Designing an antibody against a helical IDEAL domain protein

The surface this antibody covers is helical, with exposed leucines, isoleucines and methionines running between lysines and acidic side chains. It belongs to an IDEAL domain-containing protein from Bacillaceae.

Target sequence: MNNGKSYSEMAKSYAMNKKKKDAHMKELMIDMIIHESILTYKKMKLAEQINEALDTKDRKLFTLLSTEWNEITKMFGT

Starting antibody Fv: VH: EVQLQQSGAELVRPGALVKLSCKASGFLFNLLITHWVKQRPEQGLEWIGWIFPPLGIIIYDPRFRGKASITADTSSNTAYLQLSSLTSEDAAVYYCATDSLSLVGLPVYWGQGTTLTVSA VL: DIQMTQSPSSLFASLGGKVTITCKASQDIYNYLAWFQHKPGKGPRLLIHYASTLQPGIPSRFSGSGSGRDYSFSISNLEPEDIATYYCLQTIGRYTFGGGTKLEIK

Folding the sequences together gives this model.
Amino acid sequence: MNNGKSYSEMAKSYAMNKKKKDAHMKELMIDMIIHESILTYKKMKLAEQINEALDTKDRKLFTLLSTEWNEITKMFGT
Amino acid sequence: EVQLQQSGAELVRPGALVKLSCKASGFLFNLLITHWVKQRPEQGLEWIGWIFPPLGIIIYDPRFRGKASITADTSSNTAYLQLSSLTSEDAAVYYCATDSLSLVGLPVYWGQGTTLTVSA
Amino acid sequence: DIQMTQSPSSLFASLGGKVTITCKASQDIYNYLAWFQHKPGKGPRLLIHYASTLQPGIPSRFSGSGSGRDYSFSISNLEPEDIATYYCLQTIGRYTFGGGTKLEIK
Repeated sequence: MNNGKSYSEMAKSYAMNKKKKDAHMKELMIDMIIHESILTYKKMKLAEQINEALDTKDRKLFTLLSTEWNEITKMFGT
Repeated sequence: EVQLQQSGAELVRPGALVKLSCKASGFLFNLLITHWVKQRPEQGLEWIGWIFPPLGIIIYDPRFRGKASITADTSSNTAYLQLSSLTSEDAAVYYCATDSLSLVGLPVYWGQGTTLTVSA
Repeated sequence: DIQMTQSPSSLFASLGGKVTITCKASQDIYNYLAWFQHKPGKGPRLLIHYASTLQPGIPSRFSGSGSGRDYSFSISNLEPEDIATYYCLQTIGRYTFGGGTKLEIK
């Protein structure tokens, strides 16, 4: 039966790997939150601009914005 | 649809600084992420970073921190890439790209590229 | 930092044939992977996003598949216009391109 690394060496190796994995996951979660925050901001602002186009009766702008709204909701609402 | 027009080719000396521009046509530029990408023939495509001006978000690849500075002027629908302390390693074609509203962060629309040459 | 290993680095193929290119991520990227075509003198062209979703206007002979860390891209019925360099890009974190695959046809 093969003697593995000392308990100290195994514990240090495990702690190093766990620390690296946790940091990597945290960075990834932050990046995903940033993307989601940007999407939420885009949806909010697009809705505001659609309402403004309706209020000013800008048919060309409303049509363009509505097309964009349909695309963004198709990706998430189907 | 977004069309991106990049500034013209640059020939610069080592140690100099250069600022490249990327002007978007179309509306909603202030709702788009703009990426910068470096392309050297032997190195392929390298992502430099991106900017989302409305939330003040600027993200860089660690390899480009200190080399690259990304800014934008939403009033002129223009993004900028500034490169400092130029060396031969910086000679490349530089692309800008934007996402779309639905495909957040995905470089969907691309400029034609700007060639940067660094002379002796 | 997520590394993307793309293979092969170059390919020769026949007109009408099929090629497959792979990208392996250093960790799970949850299908946040895109494929690009790049020709000299032009900006890259997005072909596929979210691993398998074809962009509007891209011919159906282009396809993508995979999950987790392992992703594949295929071109069937190769045409002369397909001569290009192809790249994968992970888009979940700090964006990383694969090393690229130069496709030549003959």

All structures and effects on binding here are computed, not measured. Numbering is sequential along each chain rather than by an antibody scheme. Antibody residues are marked heavy or light, and unmarked residues are the target's.

At the start, CDR-H2 covers I34, I38 and Y41, CDR-H1 reaches L64 and L65, CDR-H3 gathers around K42, and CDR-L3 meets the stretch from L28 to H35. Each variant is made from the baseline, the best design so far, and its mutations are kept only if it ranks better.

What happens with heavy P54V in CDR-H2, heavy S102P in CDR-H3 and light I92L in CDR-L3?

Result: Predicted binding is about the same. Each new side chain keeps the old partners: Y41 for the valine, E71 and I72 for the proline, and L28 and M32 for the leucine.

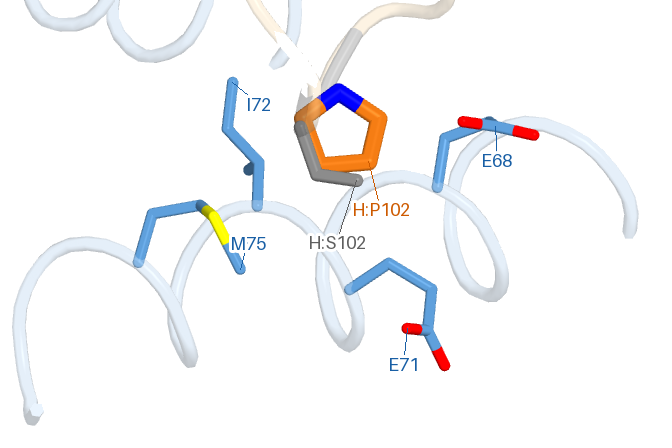
Heavy S102P is shown near E71 and I72, with the old side chain gray, the new one orange and target residues blue. Throughout, dashed lines are the polar contacts of just the one model drawn; the text counts only contacts that most of the models share.

How do heavy D99E and heavy V104I, each adding a carbon to CDR-H3, fare?

Result: The variant ranks far worse. The aspartate formed a salt bridge with K42, and the valine nestled among H35, I38, L39 and K42. Now the antibody cannot be placed reliably, which may mean this spot has little spare room.

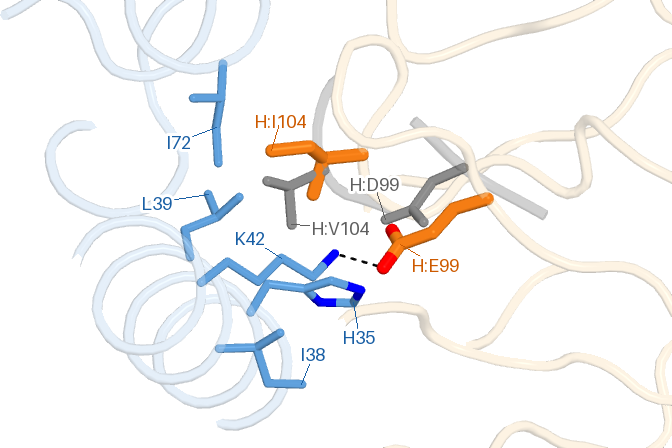
Heavy V104I and D99E appear with H35, I38, L39 and K42.

What about heavy F27W and heavy L31S in CDR-H1, with heavy L103Y in CDR-H3?

Result: Predicted binding is weaker. The tryptophan trades L64 for Q49 and L61, and the tyrosine keeps M75 while adding a hydrogen bond to E71. The serine gives up the leucine's contact with Y41 and K45, and CDR-H3 loses L46 and I72. Lost packing may outweigh the gains.

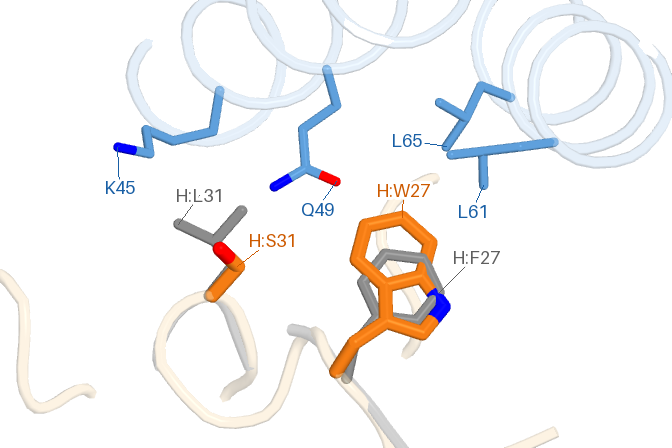
Heavy F27W and L31S are drawn near K45, Q49, L61 and L65, with the old binder laid onto the new pose.

What follows from pairing heavy L28Q in CDR-H1 with heavy F52P in CDR-H2?

Result: The pair is predicted to diminish binding greatly. The leucine rested on L65 and the phenylalanine on I38 and Y41, and no dependable pose remains. Both mutations remove nonpolar surface, and proline may also distort the loop.

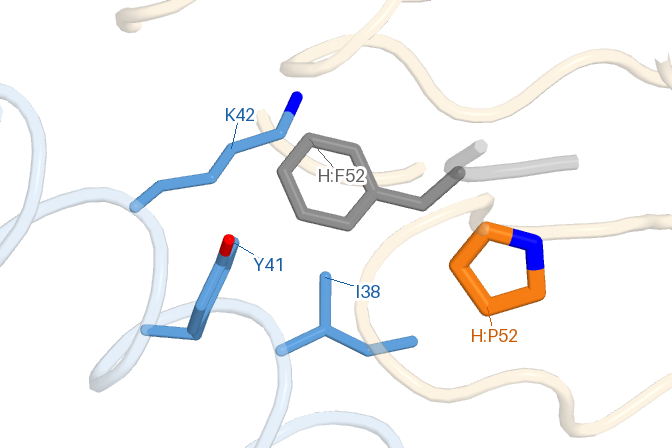
Heavy F52P is shown beside I38, Y41 and K42.

How does CDR-H1 respond to heavy F27Y and heavy I33V?

Result: The ranking hardly moves. Tyrosine lies against L64 and L65 as phenylalanine did, and the shorter valine still reaches I38, so these close relatives seem to do the same jobs.

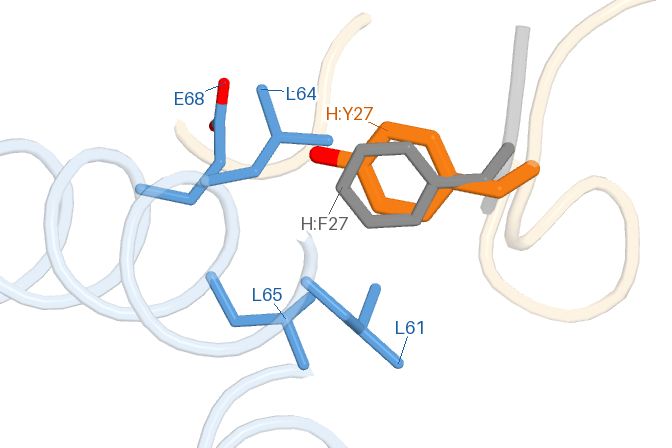
Heavy F27Y appears with L61, L64, L65 and E68.

What if CDR-L3 takes light G93E, light R94L and light Y95T?

Result: Predicted binding is essentially unchanged. Where glycine only grazed the target, glutamate hydrogen-bonds to H24 but sits near the like-charged E27. The arginine's salt bridge with D31 gives way to a backbone hydrogen bond, and the tyrosine's hold on H35 disappears. This edge appears adaptable.

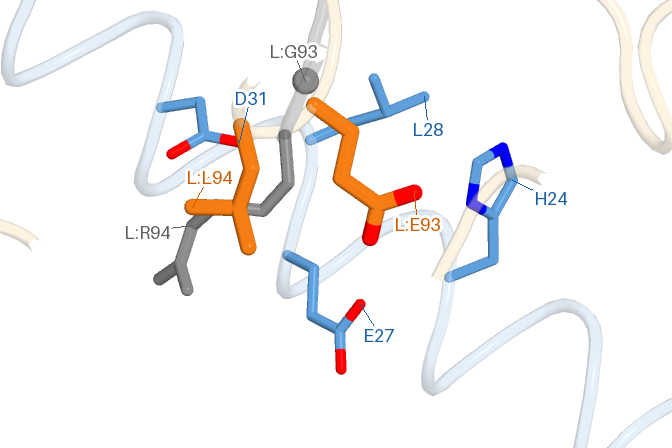
Light G93E and R94L are shown near H24, E27, L28 and D31.

Where do heavy F52I and the CDR-H3 mutation heavy L101V leave the design?

Result: It ranks worse. The isoleucine still meets I38 and Y41, but heavy P54 and heavy I57 lose their contacts, suggesting that the ring helped seat CDR-H2. The valine keeps K42 and E68 but not L46, so either mutation could contribute.

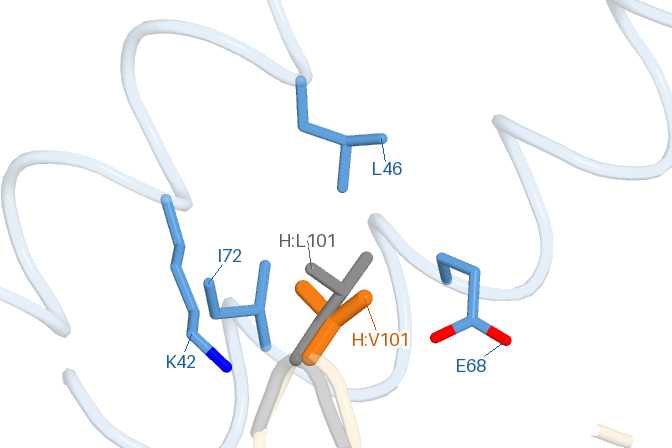
Heavy L101V is drawn with K42, L46, E68 and I72.

What do heavy S102P and light I92L do as a pair?

Result: They are predicted to boost binding, and both enter the baseline. Proline keeps serine's contacts with E71 and I72 and may stiffen CDR-H3, while the leucine holds M32 but lets go of L28. Elsewhere, heavy F27 gains L61 and light R94 gains E27. The first variant differs only by heavy P54V, which apparently cancels the benefit in that setting.

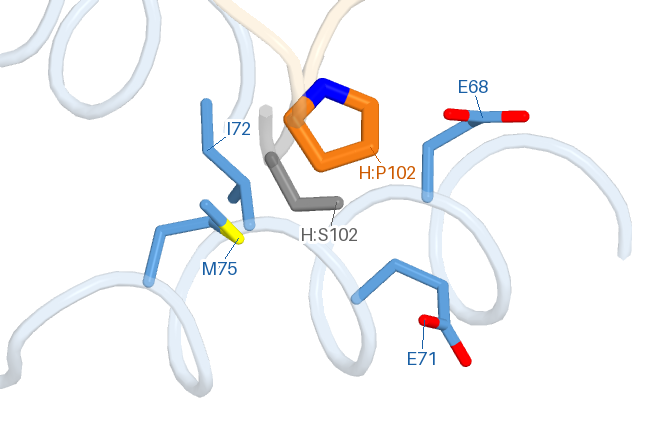
Heavy S102P appears beside E68, E71, I72 and M75.

What is the effect of heavy L31Q with heavy G105S in CDR-H3?

Result: Predicted binding is far weaker. The antibody adopts a different pose, in which the glutamine has none of the leucine's contacts with Y41, K42 and K45. The serine meets F62, whereas the glycine lay near H35.

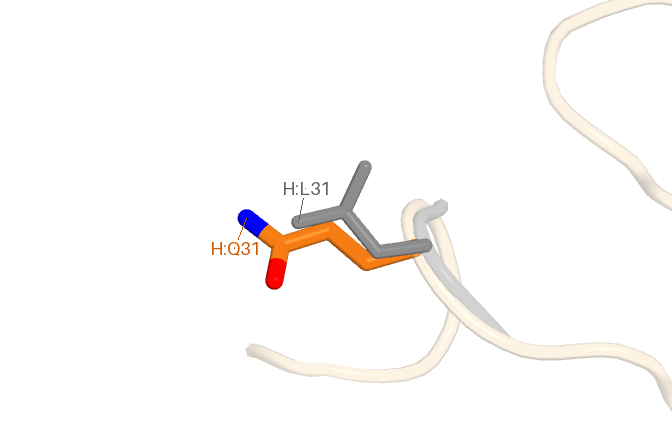
Heavy L31Q is shown with the old binder laid onto the new pose and no target residue near enough to draw.

How does heavy L55Y in CDR-H2 combine with heavy L101V?

Result: This variant ranks far worse. Heavy L55 leaned on I38 and Y41, and heavy L101 on L46 and E68. Tyrosine may be too bulky here, but there is no trustworthy structure in which to check.

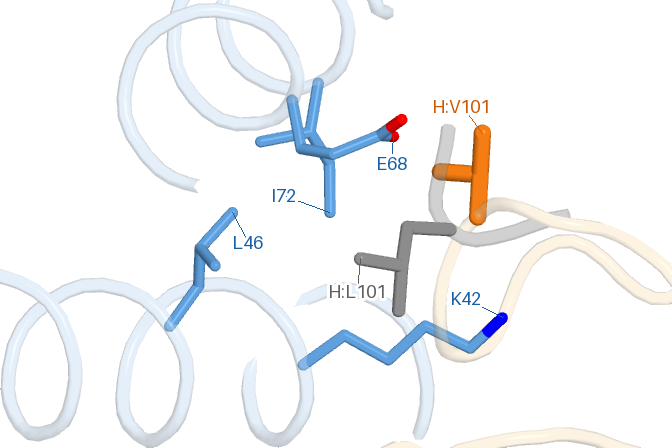
Heavy L101V is drawn near K42, L46, E68 and I72, with the variant laid onto the earlier pose.

What comes of heavy F29S in CDR-H1 and light Y32K in CDR-L1?

Result: Predicted binding is stronger, and both mutations carry forward. Neither position touches the target consistently, before or after. Light Q27 picks up H24 while heavy L31 loses Y41, so the contacts do not readily explain the gain.

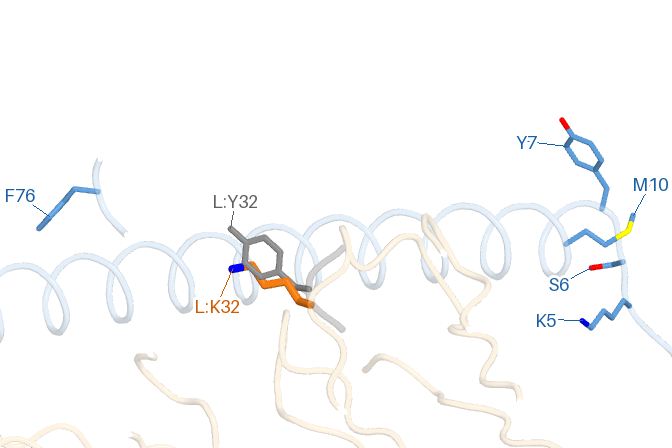
Light Y32K is shown with K5, S6, Y7, M10 and F76.

How does heavy F52L fare alongside heavy P102R?

Result: Together they are predicted to diminish binding sharply. The ring spanned I38, Y41 and K42, and the proline sat against E71 and I72. Although arginine might seem suited to the nearby glutamates, no convincing complex emerges.

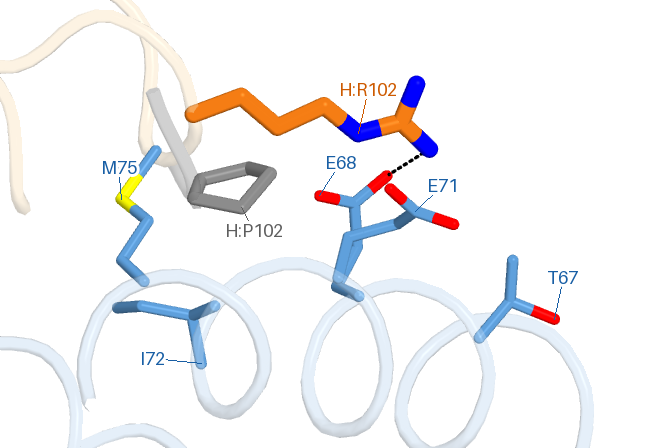
Heavy P102R appears near E68, E71, I72 and M75.

What if CDR-H2 carries heavy F52G and heavy I59V?

Result: The design ranks far worse. Its placement on the target becomes uncertain. The isoleucine only brushed I34, so removing the whole side chain that covered I38, Y41 and K42 is the likelier cause.

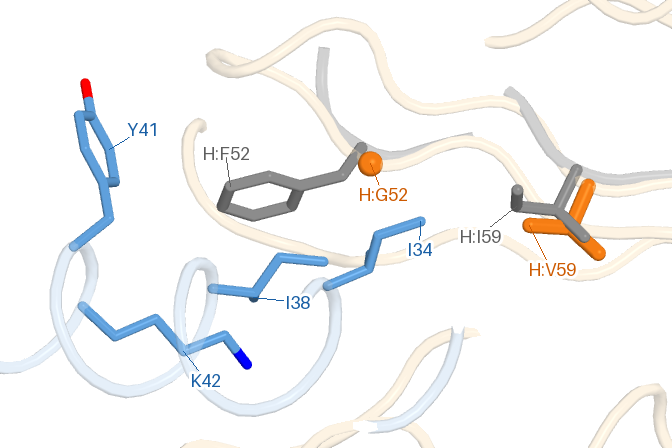
Heavy F52G and I59V are drawn with I34, I38, Y41 and K42, the variant laid onto the earlier pose.

What do heavy L32Y in CDR-H1 and light G93N bring?

Result: Predicted binding is much weaker. The asparagine adds a hydrogen bond to D31, and the tyrosine, like the leucine, only skims K42. However, heavy F27 comes away from L61, L64 and L65, perhaps because the larger side chain reshapes CDR-H1.

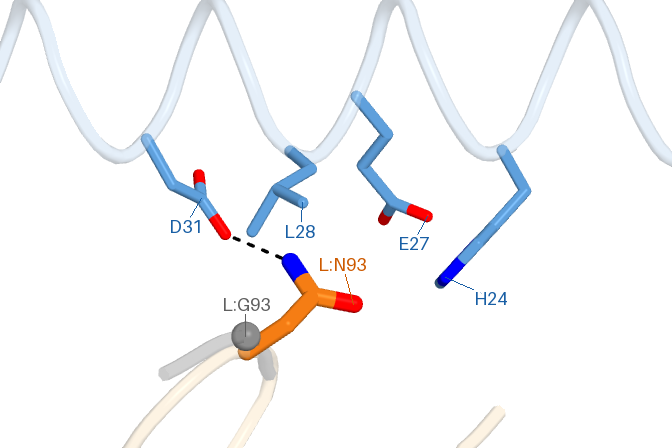
Light G93N is shown beside H24, E27, L28 and D31.

What happens when heavy P54V and heavy L101V join light Y95K?

Result: The variant ranks better and becomes the baseline. Heavy V54 stays on Y41, heavy V101 keeps K42 and L46 but releases E68, and light position 95 has no lasting contact either way. Heavy L28 gains L65 and E68, and heavy L31 regains a backbone hydrogen bond to K42. Both valines also occur in discarded variants, so their value may depend on context, or the lysine may supply the gain.

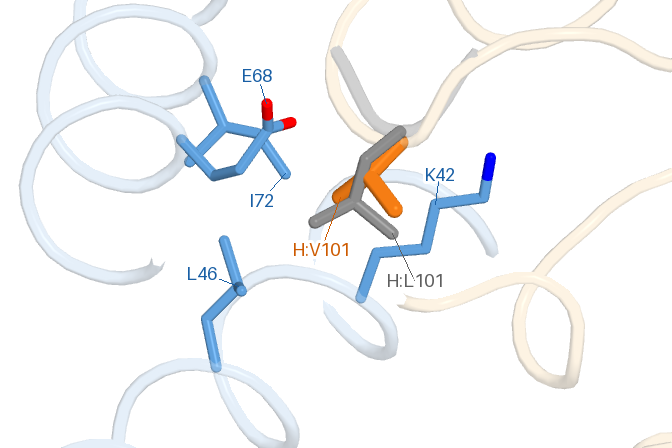
Heavy L101V appears with K42, L46, E68 and I72.

How do heavy L103M and light Y50V, in CDR-L2, compare with this baseline?

Result: They rank about level with it. Methionine takes over the leucine's nonpolar contact with M75, and the light chain position has no regular target partner in either design.

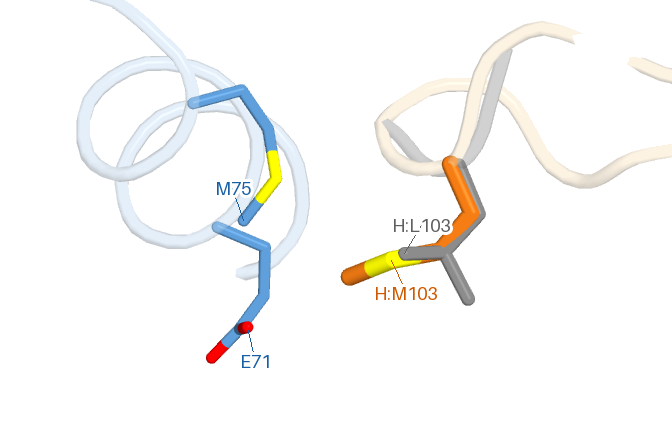
Heavy L103M is drawn next to E71 and M75.

What about heavy T34F in CDR-H1, heavy L106I in CDR-H3 and light Y30F in CDR-L1?

Result: Predicted binding stays much the same. None of these positions steadily engages the target with either side chain, which is consistent with the outcome.

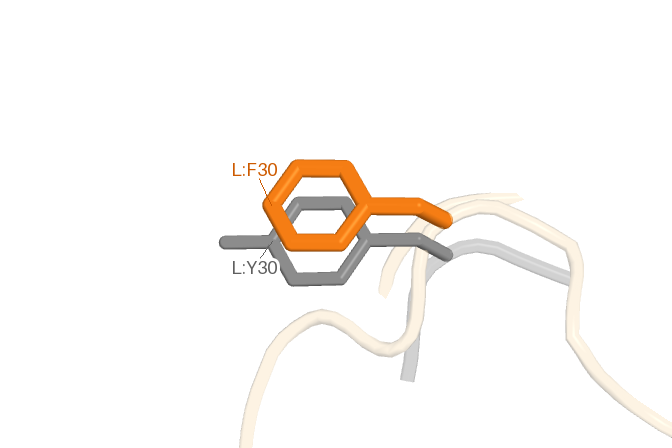
Light Y30F is shown with no target residue close enough to draw.

What follows from heavy L28E, heavy P102F and light R94E?

Result: The combination ranks far worse. No reliable pose is found. Heavy L28 lay against L46, L65 and E68, and light R94 formed salt bridges with E27 and D31, so both new glutamates may be repelled by acids. Phenylalanine may also crowd the proline's place at E71 and I72.

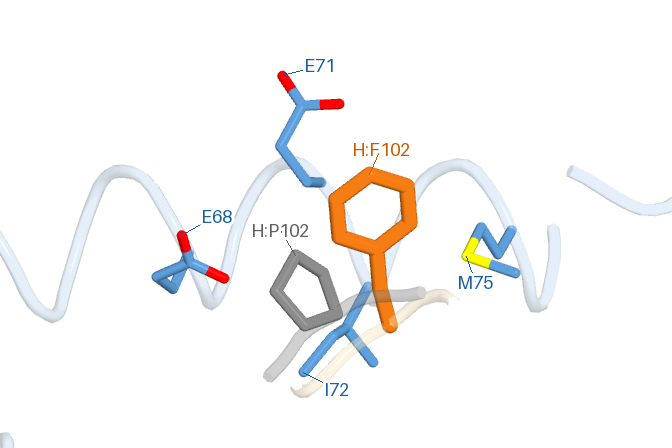
Heavy P102F appears near E68, E71, I72 and M75.

The best design carries heavy F29S, P54V, L101V and S102P with light Y32K, I92L and Y95K. It ranks far better than the start, and its interface is predicted with confidence.

Final sequences: VH: EVQLQQSGAELVRPGALVKLSCKASGFLSNLLITHWVKQRPEQGLEWIGWIFPVLGIIIYDPRFRGKASITADTSSNTAYLQLSSLTSEDAAVYYCATDSVPLVGLPVYWGQGTTLTVSA VL: DIQMTQSPSSLFASLGGKVTITCKASQDIYNKLAWFQHKPGKGPRLLIHYASTLQPGIPSRFSGSGSGRDYSFSISNLEPEDIATYYCLQTLGRKTFGGGTKLEIK

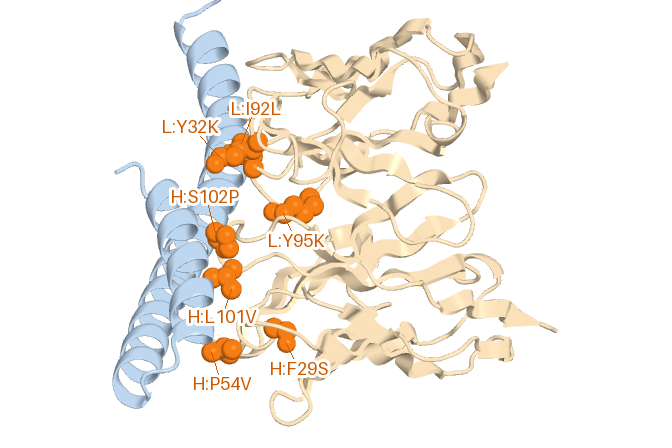
The final complex shows the target in pale blue and the binder in pale orange, with side chains that differ from the start as orange spheres.

The predictions favor a largely nonpolar heavy chain surface with a polar anchor at K42. Heavy W50, F52, L55 and I57 cover the target's I34, I38 and Y41. The ring at heavy 52 looks worth keeping, since every variant replacing it ranks worse, although none changes it alone. K42 takes a salt bridge from heavy D99 and backbone hydrogen bonds from heavy 31, 100 and 101, with the compact heavy V104 alongside.

Around this core, the favored design has an aromatic ring at heavy 27 and leucine at heavy 28 for the leucine patch around L65, leucine at heavy 31, proline at heavy 102, and a flexible nonpolar side chain at heavy 103 for M75. CDR-L3 appears more forgiving, with light L92 on the target's L28 and M32, and light R94 facing the acidic E27 and D31. As far as combined mutations can show, the predictions argue against polar replacements for the leucines at heavy 28 and 31, extra bulk around K42, and accepting a new hydrogen bond at the cost of established nonpolar packing.